# An antibody Fv against a cupin barrel protein

The starting design is an antibody Fv modelled against a Cupin 2 conserved barrel domain protein from Desulfocurvibacter africanus, possibly just one domain of it.

Target: MSESQEKASSRPGPSRKIVVLEDSFRVTEMTLPPGGEVRPHRHTWMTDVFYGLAGELLLKVEGQEAFRLACGASAEVRPGLLHGARNVGADEGRFLLVQHGGRYDFVEPSEDMAE

Starting design: VH: QVQLKQSDAELVKPGASVKISCKASGYTFTGHYMHWVKQKPEQGLDWIGYISFKYGTAKYNEKFKDKVTLTADKSSSTASMHLNSLTSEDSAVYFCKRLHGNTYYWGQGTTLTVSS VL: DILMTQSHKFMSTSVGDRVSITCKASQDIDMVLAWYQQKPGRSPKVLIYSASTRQTGVPDRFTGSGSGTDFTLTISNVQSEDLTDYFCQQSYSQNQTFGVGTKLELK

Folding the sequences together gives this model.
């Protein structure tokens, strides 16, 4: 399966609402349309905390089982870990993203995550 | 030191097909994807897509999905871009690029000229 | 697709001046933006990644700022070798997109 050459289109990305934006501490409210995706990426220094607000969201972190980010659920992603999220539901998904503990960067996707 | 070396410039006729290659050398890149970018002489850049050396899977910009096929040979660390049914609109410089750490390293570019 | 707009295709300046090149995204891309310098016949050279982080070896006179949709590359104390092309790139979406570039030329 993974050996095949495929042509594919991208999934829609998140929209963001800034709550706090400072050098080492960021809080954003994230919205994903149905089928939307936060592409797999890493942060060198920041810790990400995902806090579910609405919808059926699936958080993937390298080396871990997929985590369902339900309303009121939370998950932490330590610096350096490849992670992403998908809206697997039919309705709008929303979560609060808290980023802290270091300087912001965005290490672009360099590998796929297992489905 | 990380390097990407691309195949030589090509001069081809309309309707033909061409293969442009990009070989990675040096120590291991942190990224598994080889990206391809088109730069027209007078205009900006277009992202074409990428191929994964790890899984052999590709993702394409919709603009190029019927024009381009991407392949990778892990044993030789070489990615190839195949362009079909060439027209003058395909004349451009084509770059491969690959992530290492936080930034992309770019090949030297391959000039494709499609001339009737 | 996310459109990246550089409002000025050409900008005139003098050696020693301060110049700012702008890039606007059609939608919020957080800070997932890179600035490149490209000299004629050469490959693009990254100057800034993650909107404001200078690549190793890039002179201090290059600074990047902005987040969301509005981004700026500032060149202080412009040198003659800086009189070339600059463009931005977003990689927030899978379909990466680029500004068409700004050519910095001698006034």
């Amino acid at each position: 399966m993974s050996e095949s050459q495929e042509k594919a289109s991208s999934r829609p990305g998140p929209s963001r609402k800034i709550v706090v934006l400072e050098d080492s501490f960021r809080v954003t409210e994230m919205t994903l349309p149905p089928g939307g995706e936060v592409r797999p990426h890493r942060h060198t220094w920041m810790t990400d905390v995902f806090y579910g607000l609405a919808g059926e969201l699936l958080l993937k972190v390298e080396g871990q089982e997929a985590f369902r980010l339900a309303c009121g659920a939370s998950a932490e992603v330590r610096p350096g870990l490849l992670h992403g999220a998908r809206n697997v539901g039919a309705d709008e998904g929303r979560f609060l993203l808290v980023q802290h503990g270091g300087r912001y960067d965005f290490v672009e996707p360099s590998e796929d995550m297992a489905e | 030191q990380v390097q990407l070396k691309q195949s030589d410039a090509e001069l081809v006729k309309p309707g033909a097909s061409v293969k442009i290659s990009c070989k990675a050398s040096g120590y291991t890149f942190t990224g598994h994807y080889m990206h391809w970018v088109k730069q027209k002489p007078e205009q900006g850049l277009d992202w074409i897509g990428y191929i994964s050396f790890k899984y052999g899977t590709a993702k394409y910009n919709e603009k190029f999905k019927d024009k381009v096929t991407l392949t990778a040979d892990k044993s030789s660390s070489t990615a190839s871009m195949h362009l079909n049914s060439l027209t003058s609109e395909d004349s451009a410089v084509y770059f491969c690029k690959r992530l290492h750490g936080n930034t992309y390293y770019w090949g030297q570019g391959t000039t494709l000229t499609v001339s009737s | 697709d996310i459109l990246m707009t550089q409002s000025h295709k050409f900008m005139s300046t003098s050696v020693g001046d301060r110049v700012s090149i702008t890039c606007k995204a059609s939608q919020d891309i957080d800070m997932v933006l890179a600035w490149y310098q490209q000299k004629p016949g050469r490959s693009p050279k990254v100057l800034i990644y993650s909107a404001s982080t200078r690549q190793t070896g890039v002179p201090d006179r290059f600074t990047g700022s902005g987040s969301g949709t509005d981004f700026t590359l500032t060149i202080s104390n412009v040198q003659s070798e800086d009189l070339t092309d600059y463009f931005c790139q977003q990689s927030y979406s899978q379909n990466q997109t680029f500004g068409v570039g700004t050519k910095l030329e001698l006034k």

Numbering runs sequentially along each chain. The heavy chain lies mainly along the target's C-terminal loop, from E108 to D112, while its framework touches target K7 and A8. The light chain meets target R103 to E108, along with P14, R39 and the strand residues R16 and R26.

Nothing here is measured: all structures and binding effects are computational predictions. Each step tests swaps on the working design, the best so far.

## Around the light-chain loops

Problem 1. In the model, do heavy-chain N102Q and light-chain D30P together tighten or loosen the complex?

Solution. They greatly loosen the predicted complex, and no reliable pose emerges. Light-chain D30, in CDR-L1, forms salt bridges with target R16 and R26 and a hydrogen bond with target Y104. Proline can offer neither kind of bond. Heavy-chain N102, in CDR-H3, only grazes target T44, D105 and V107. The lost charge is the likelier cause, but this step cannot separate the swaps.

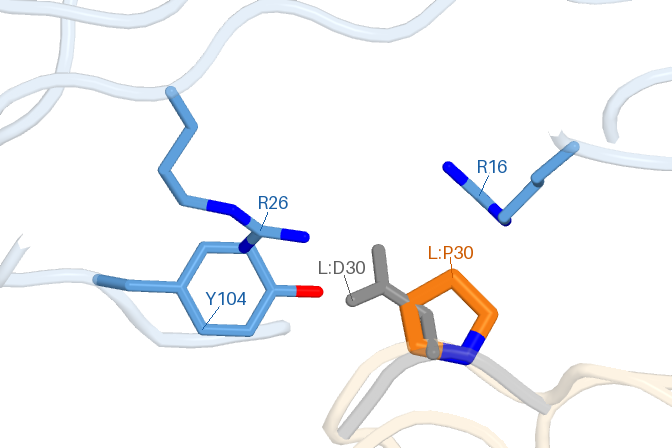
Light-chain D30P laid onto the earlier pose near target R16, R26 and Y104, with the old side chain gray, the new one orange and target residues blue. In every panel, a dashed line is a polar contact in that particular model; the text goes by what most predictions agree on, which may be fewer bonds.

Problem 2. How is light-chain D30S predicted to fare against the working design?

Solution. It fares far worse, again without a dependable pose. Serine is small and polar, but a neutral hydroxyl cannot form salt bridges with target R16 and R26. This suggests that the aspartate's charge helps locate the light chain.

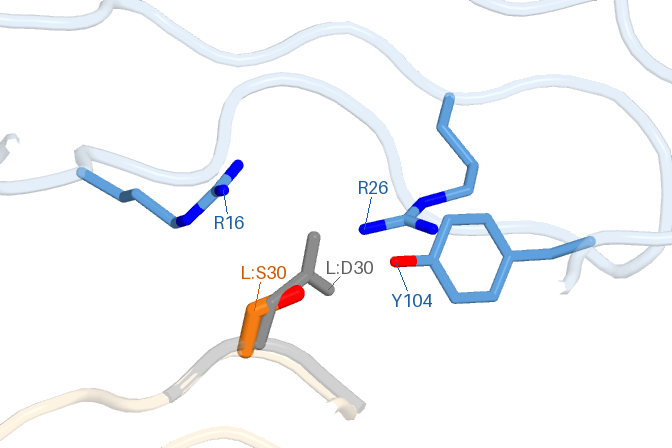
Light-chain D30S laid onto the earlier pose near target R16, R26 and Y104.

Problem 3. With light-chain Y92E, would the modelled binder hold the target more firmly?

Solution. No, it is predicted to hold less firmly. In CDR-L3, the tyrosine rests against target P14 and its backbone hydrogen-bonds to target R39. Glutamate keeps that bond and gains a salt bridge with target R16, but gives up P14. Elsewhere, heavy-chain L99 gains target S110, while heavy-chain Y60 loses its backbone bond to target A8. A ring against proline seems worth more here than an added charge pair.

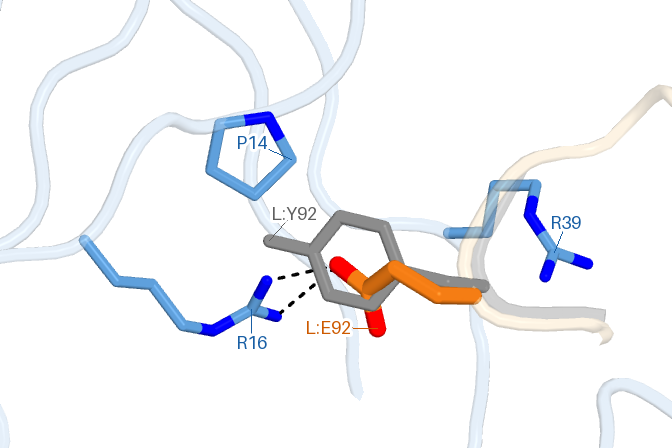
Light-chain Y92E with target P14, R16 and R39.

Problem 4. Would light-chain V32I be expected to beat the working design at binding?

Solution. Most likely, yes, and the swap is carried forward. Both side chains at this CDR-L1 position pack against target F106, and isoleucine's extra carbon may fill the space beside the ring more snugly. The pose also shifts: heavy-chain Y60 gains a backbone bond with target S10, and heavy-chain K59 meets target A8 while nearing the like-charged R11. The benefit may therefore not be purely local.

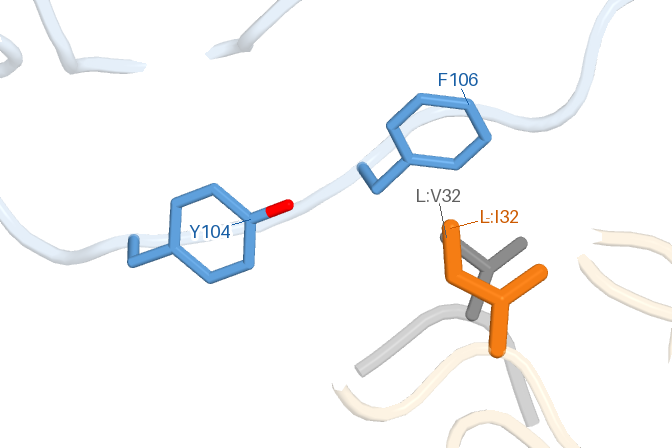
Light-chain V32I with target Y104 and F106.

Problem 5. True or false: relative to the working design, light-chain Q94H favors predicted binding.

Solution. False; it strongly disfavors it. This CDR-L3 glutamine lies against target S10 and R39 and hydrogen-bonds to the backbone of target R11. Histidine keeps only R39, perhaps because a rigid ring cannot reach as the flexible amide does. In the shifted pose, heavy-chain Y60 loses target K7 and A8, and gains at target D105 and E108 do not compensate.

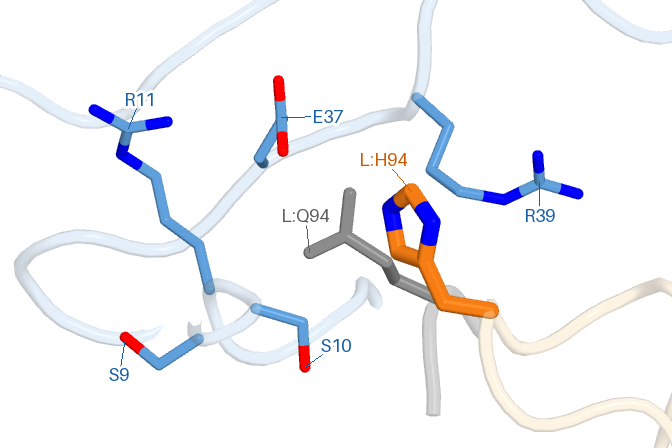
Light-chain Q94H with target S9, S10, R11, E37 and R39.

## Along the target's terminal segments

Problem 6. Is any binding penalty predicted from heavy-chain S52F?

Solution. Yes, a large one, and the model finds no convincing pose. This CDR-H2 serine just brushes target D112. A bulky, nonpolar ring probably crowds the acidic loop and offers its carboxylate no good partner.

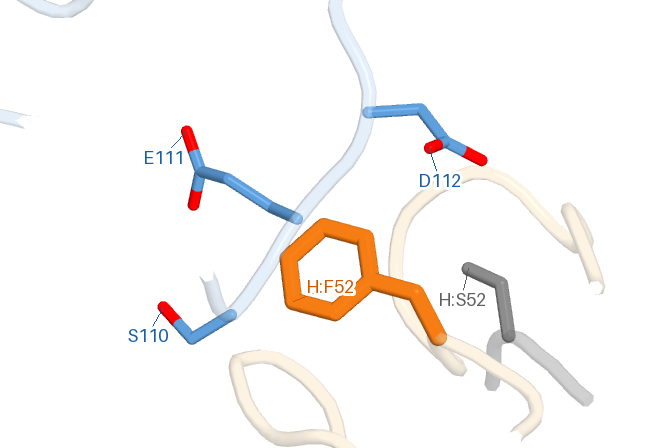
Heavy-chain S52F laid onto the earlier pose near target S110, E111 and D112.

Problem 7. Do heavy-chain L99T and light-chain I29E together tighten or loosen the modelled complex?

Solution. They loosen it greatly, leaving the pose uncertain. Heavy-chain L99, in CDR-H3, packs against target E108, and threonine offers less surface for that. Light-chain I29 hardly reaches target R16. Its position often points inward to support CDR-L1, where a charge could be disruptive. Either swap could be responsible.

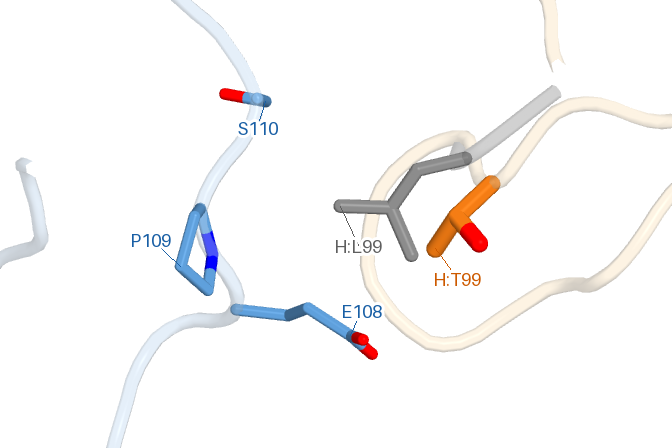
Heavy-chain L99T laid onto the earlier pose near target E108, P109 and S110.

Problem 8. How does heavy-chain T57S combined with light-chain Q94H compare with the working design?

Solution. It is predicted to fare far worse, with no trustworthy pose. Heavy-chain T57, in CDR-H2, now only skims target D112, and serine merely trims a methyl group. Light-chain Q94H removes the amide that bonds to the backbone of target R11. Its showing in step 5 could account for this result, so little is learned about T57S.

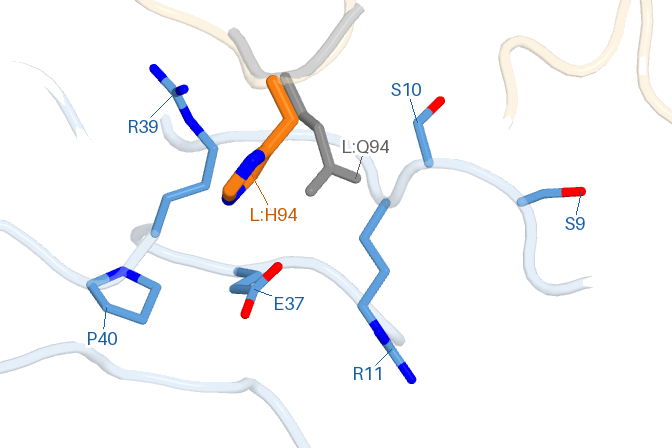
Light-chain Q94H laid onto the earlier pose near target S9, S10, R11, E37, R39 and P40.

Problem 9. Would light-chain N95L give a firmer hold on the target?

Solution. No, the computed hold is weaker. This CDR-L3 asparagine grazes target S10, and leucine grazes S9 instead. As the pose shifts, heavy-chain Y60 loses target K7 and its backbone bond with S10, although heavy-chain H32, W47 and K59 gain contacts with target S110, A8 and E6, respectively. The effect seems indirect, perhaps through the shape of the loop.

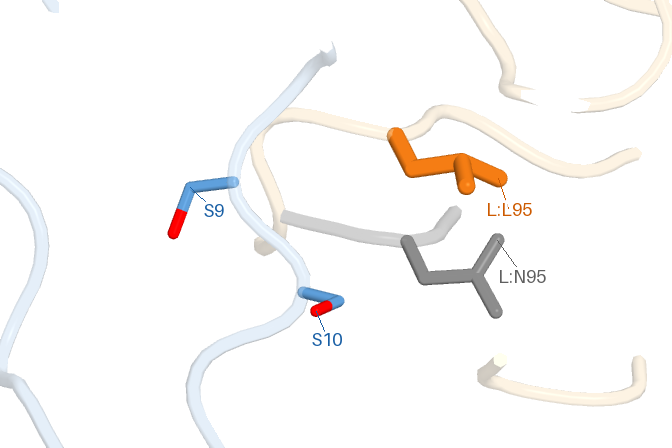
Light-chain N95L with target S9 and S10.

## Across the light-chain face and CDR-H2

Problem 10. If built, would light-chain I32L be expected to outbind the working design?

Solution. Probably not; it falls far short in the model and yields no credible pose. Leucine is as large and nonpolar as the isoleucine resting on target F106, but it branches farther from the backbone. Since valine also supports a pose, the site appears to prefer branching at the beta carbon.

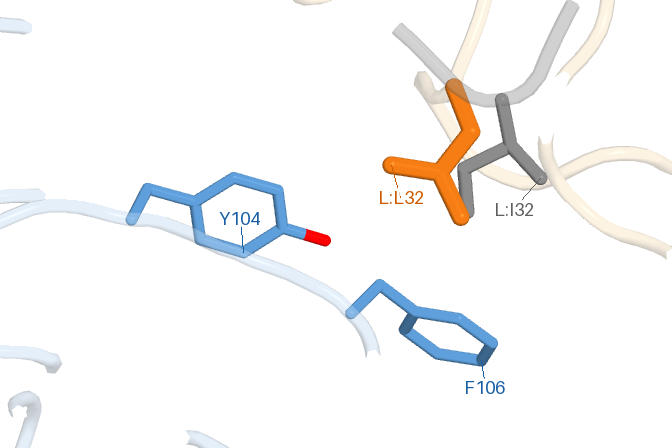
Light-chain I32L with target Y104 and F106.

Problem 11. True or false: light-chain D30Y would improve modelled binding.

Solution. False; it is predicted to harm it badly. The salt bridges to target R16 and R26 and the bond to Y104 disappear, and the Fv adopts a different pose. There the tyrosine lies against target L58, K60 and A66 and hydrogen-bonds to K60. These contacts likely reflect a binder that has lost its anchor.

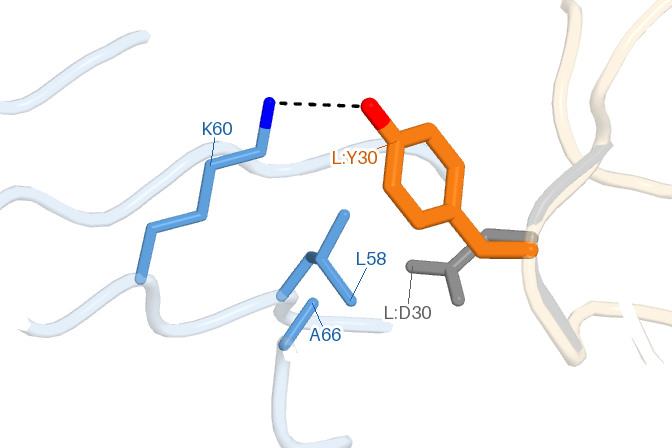
Light-chain D30Y with target L58, K60 and A66, the old binder laid onto the new pose.

Problem 12. Does light-chain N95Q carry any computed binding penalty?

Solution. Yes, a large one. Glutamine keeps the amide, yet trades a faint touch on target S10 for no lasting contact. The pose shifts, light-chain S50 gains target D105, and heavy-chain Y60 again loses target K7 and S10. Both replacements at this position are larger than asparagine, so space may be tight, but the contacts do not explain why glutamine costs so much.

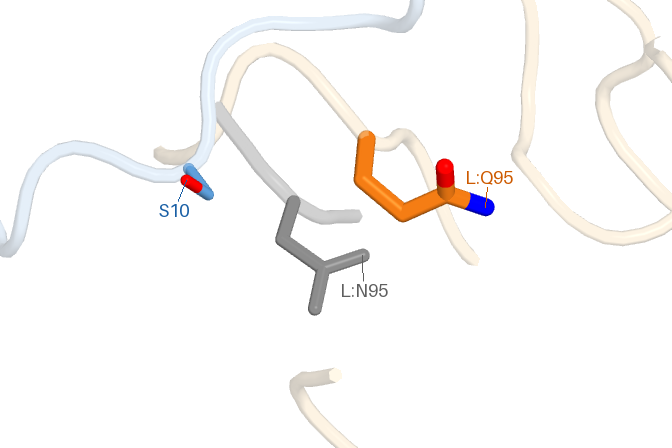
Light-chain N95Q with target S10.

Problem 13. In the model, does light-chain T53L tighten or loosen the complex?

Solution. It tightens the predicted complex and joins V32I in the working design. This CDR-L2 threonine hydrogen-bonds to target R103 in the starting design, but by now has no consistent partner. Leucine reaches target W45, R103 and D105, and the tryptophan ring and arginine stem plausibly suit its nonpolar surface. The pose shifts, bringing light-chain S50 against target D105 and light-chain S91 against E108, while heavy-chain contacts with target A8 and S10 are lost.

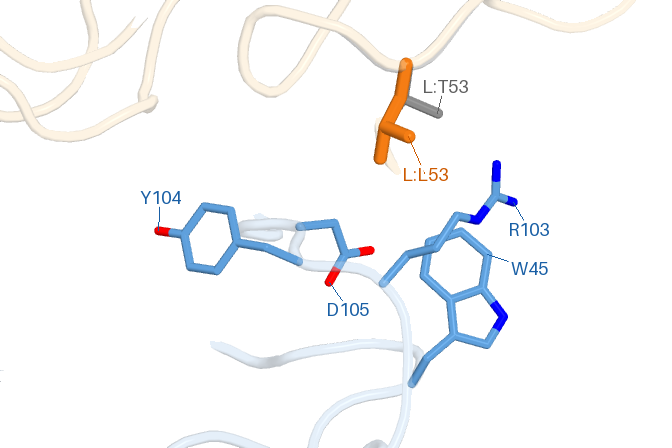
Light-chain T53L with target W45, R103, Y104 and D105, the old binder laid onto the new pose.

Problem 14. How are heavy-chain Y55K and light-chain Y92F together expected to fare against the working design?

Solution. They fare better in the model, and both are kept. In CDR-H2, lysine lies against target D112 as tyrosine does. Its charge may suit this acidic loop, though no salt bridge appears. Light-chain F92 gives up the tyrosine's hydrogen bond to the backbone of target P14, packs against that proline instead, and retains the backbone bond to target R39.

Heavy-chain S52 gains a hydrogen bond to target D112, and heavy-chain L99 reaches S110. The backbone bond with target S110 passes from heavy-chain H32 to Y33, and H32 lets go of target E111. Neither swap can be credited alone.

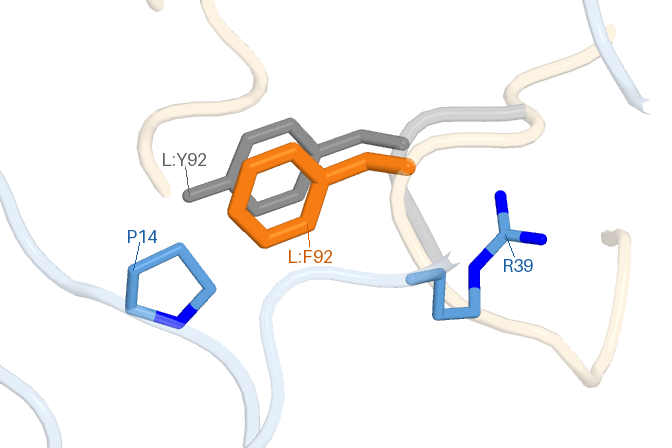
Light-chain Y92F with target P14 and R39.

Problem 15. With light-chain D30Q, would the binder grip the target more firmly?

Solution. No, the predicted grip is far weaker, and no pose is well supported. Glutamine can form hydrogen bonds, but not the aspartate's salt bridges with target R16 and R26. Every replacement tried here removes the negative charge, which is the simplest explanation for their shared outcome.

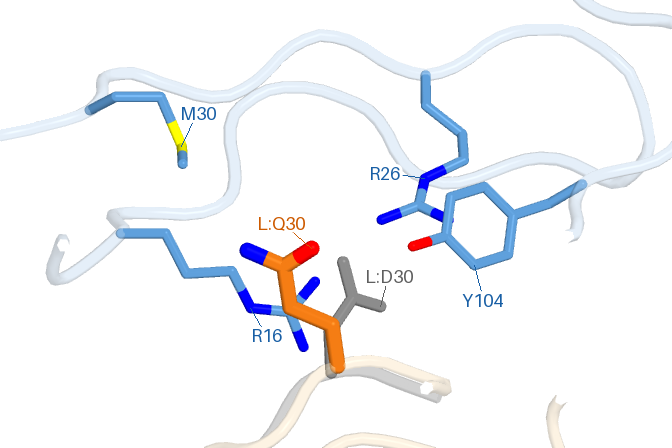
Light-chain D30Q laid onto the earlier pose near target R16, R26, M30 and Y104.

## The whole interface

The best design comes from step 14 and carries heavy-chain Y55K and light-chain V32I/T53L/Y92F. It is predicted to bind far better than the start, with a confidently modelled interface.

Final design: VH: QVQLKQSDAELVKPGASVKISCKASGYTFTGHYMHWVKQKPEQGLDWIGYISFKKGTAKYNEKFKDKVTLTADKSSSTASMHLNSLTSEDSAVYFCKRLHGNTYYWGQGTTLTVSS VL: DILMTQSHKFMSTSVGDRVSITCKASQDIDMILAWYQQKPGRSPKVLIYSASLRQTGVPDRFTGSGSGTDFTLTISNVQSEDLTDYFCQQSFSQNQTFGVGTKLELK

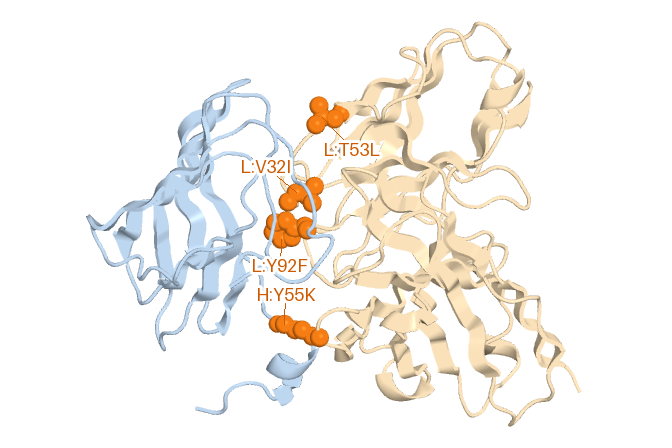
The whole final complex, with the target pale blue, the binder pale orange and side chains that differ from the start as orange spheres.

The predictions favor an aspartate at light-chain 30 facing target R16 and R26, with light-chain D28 also pairing with R16. They favor shaped nonpolar side chains nearby on the light chain: isoleucine at 32 against target F106, leucine at 53 against target W45 and R103, and an aromatic ring at 92 against target P14.

Along the target's acidic loop, the favored design supplies hydrogen-bonding groups. Heavy-chain Y104 and light-chain S91 and Q96 meet target E108, while heavy-chain Y33 and a small S52 meet target D112. Heavy-chain L99 and K55 pack alongside, though neither position is tested alone.

On the heavy chain, the predictions argue against a bulky ring at 52. On the light chain, they argue against neutral residues at 30, leucine at 32, glutamate at 92, histidine at 94, and leucine or glutamine at 95, even though that position makes little direct contact with the target.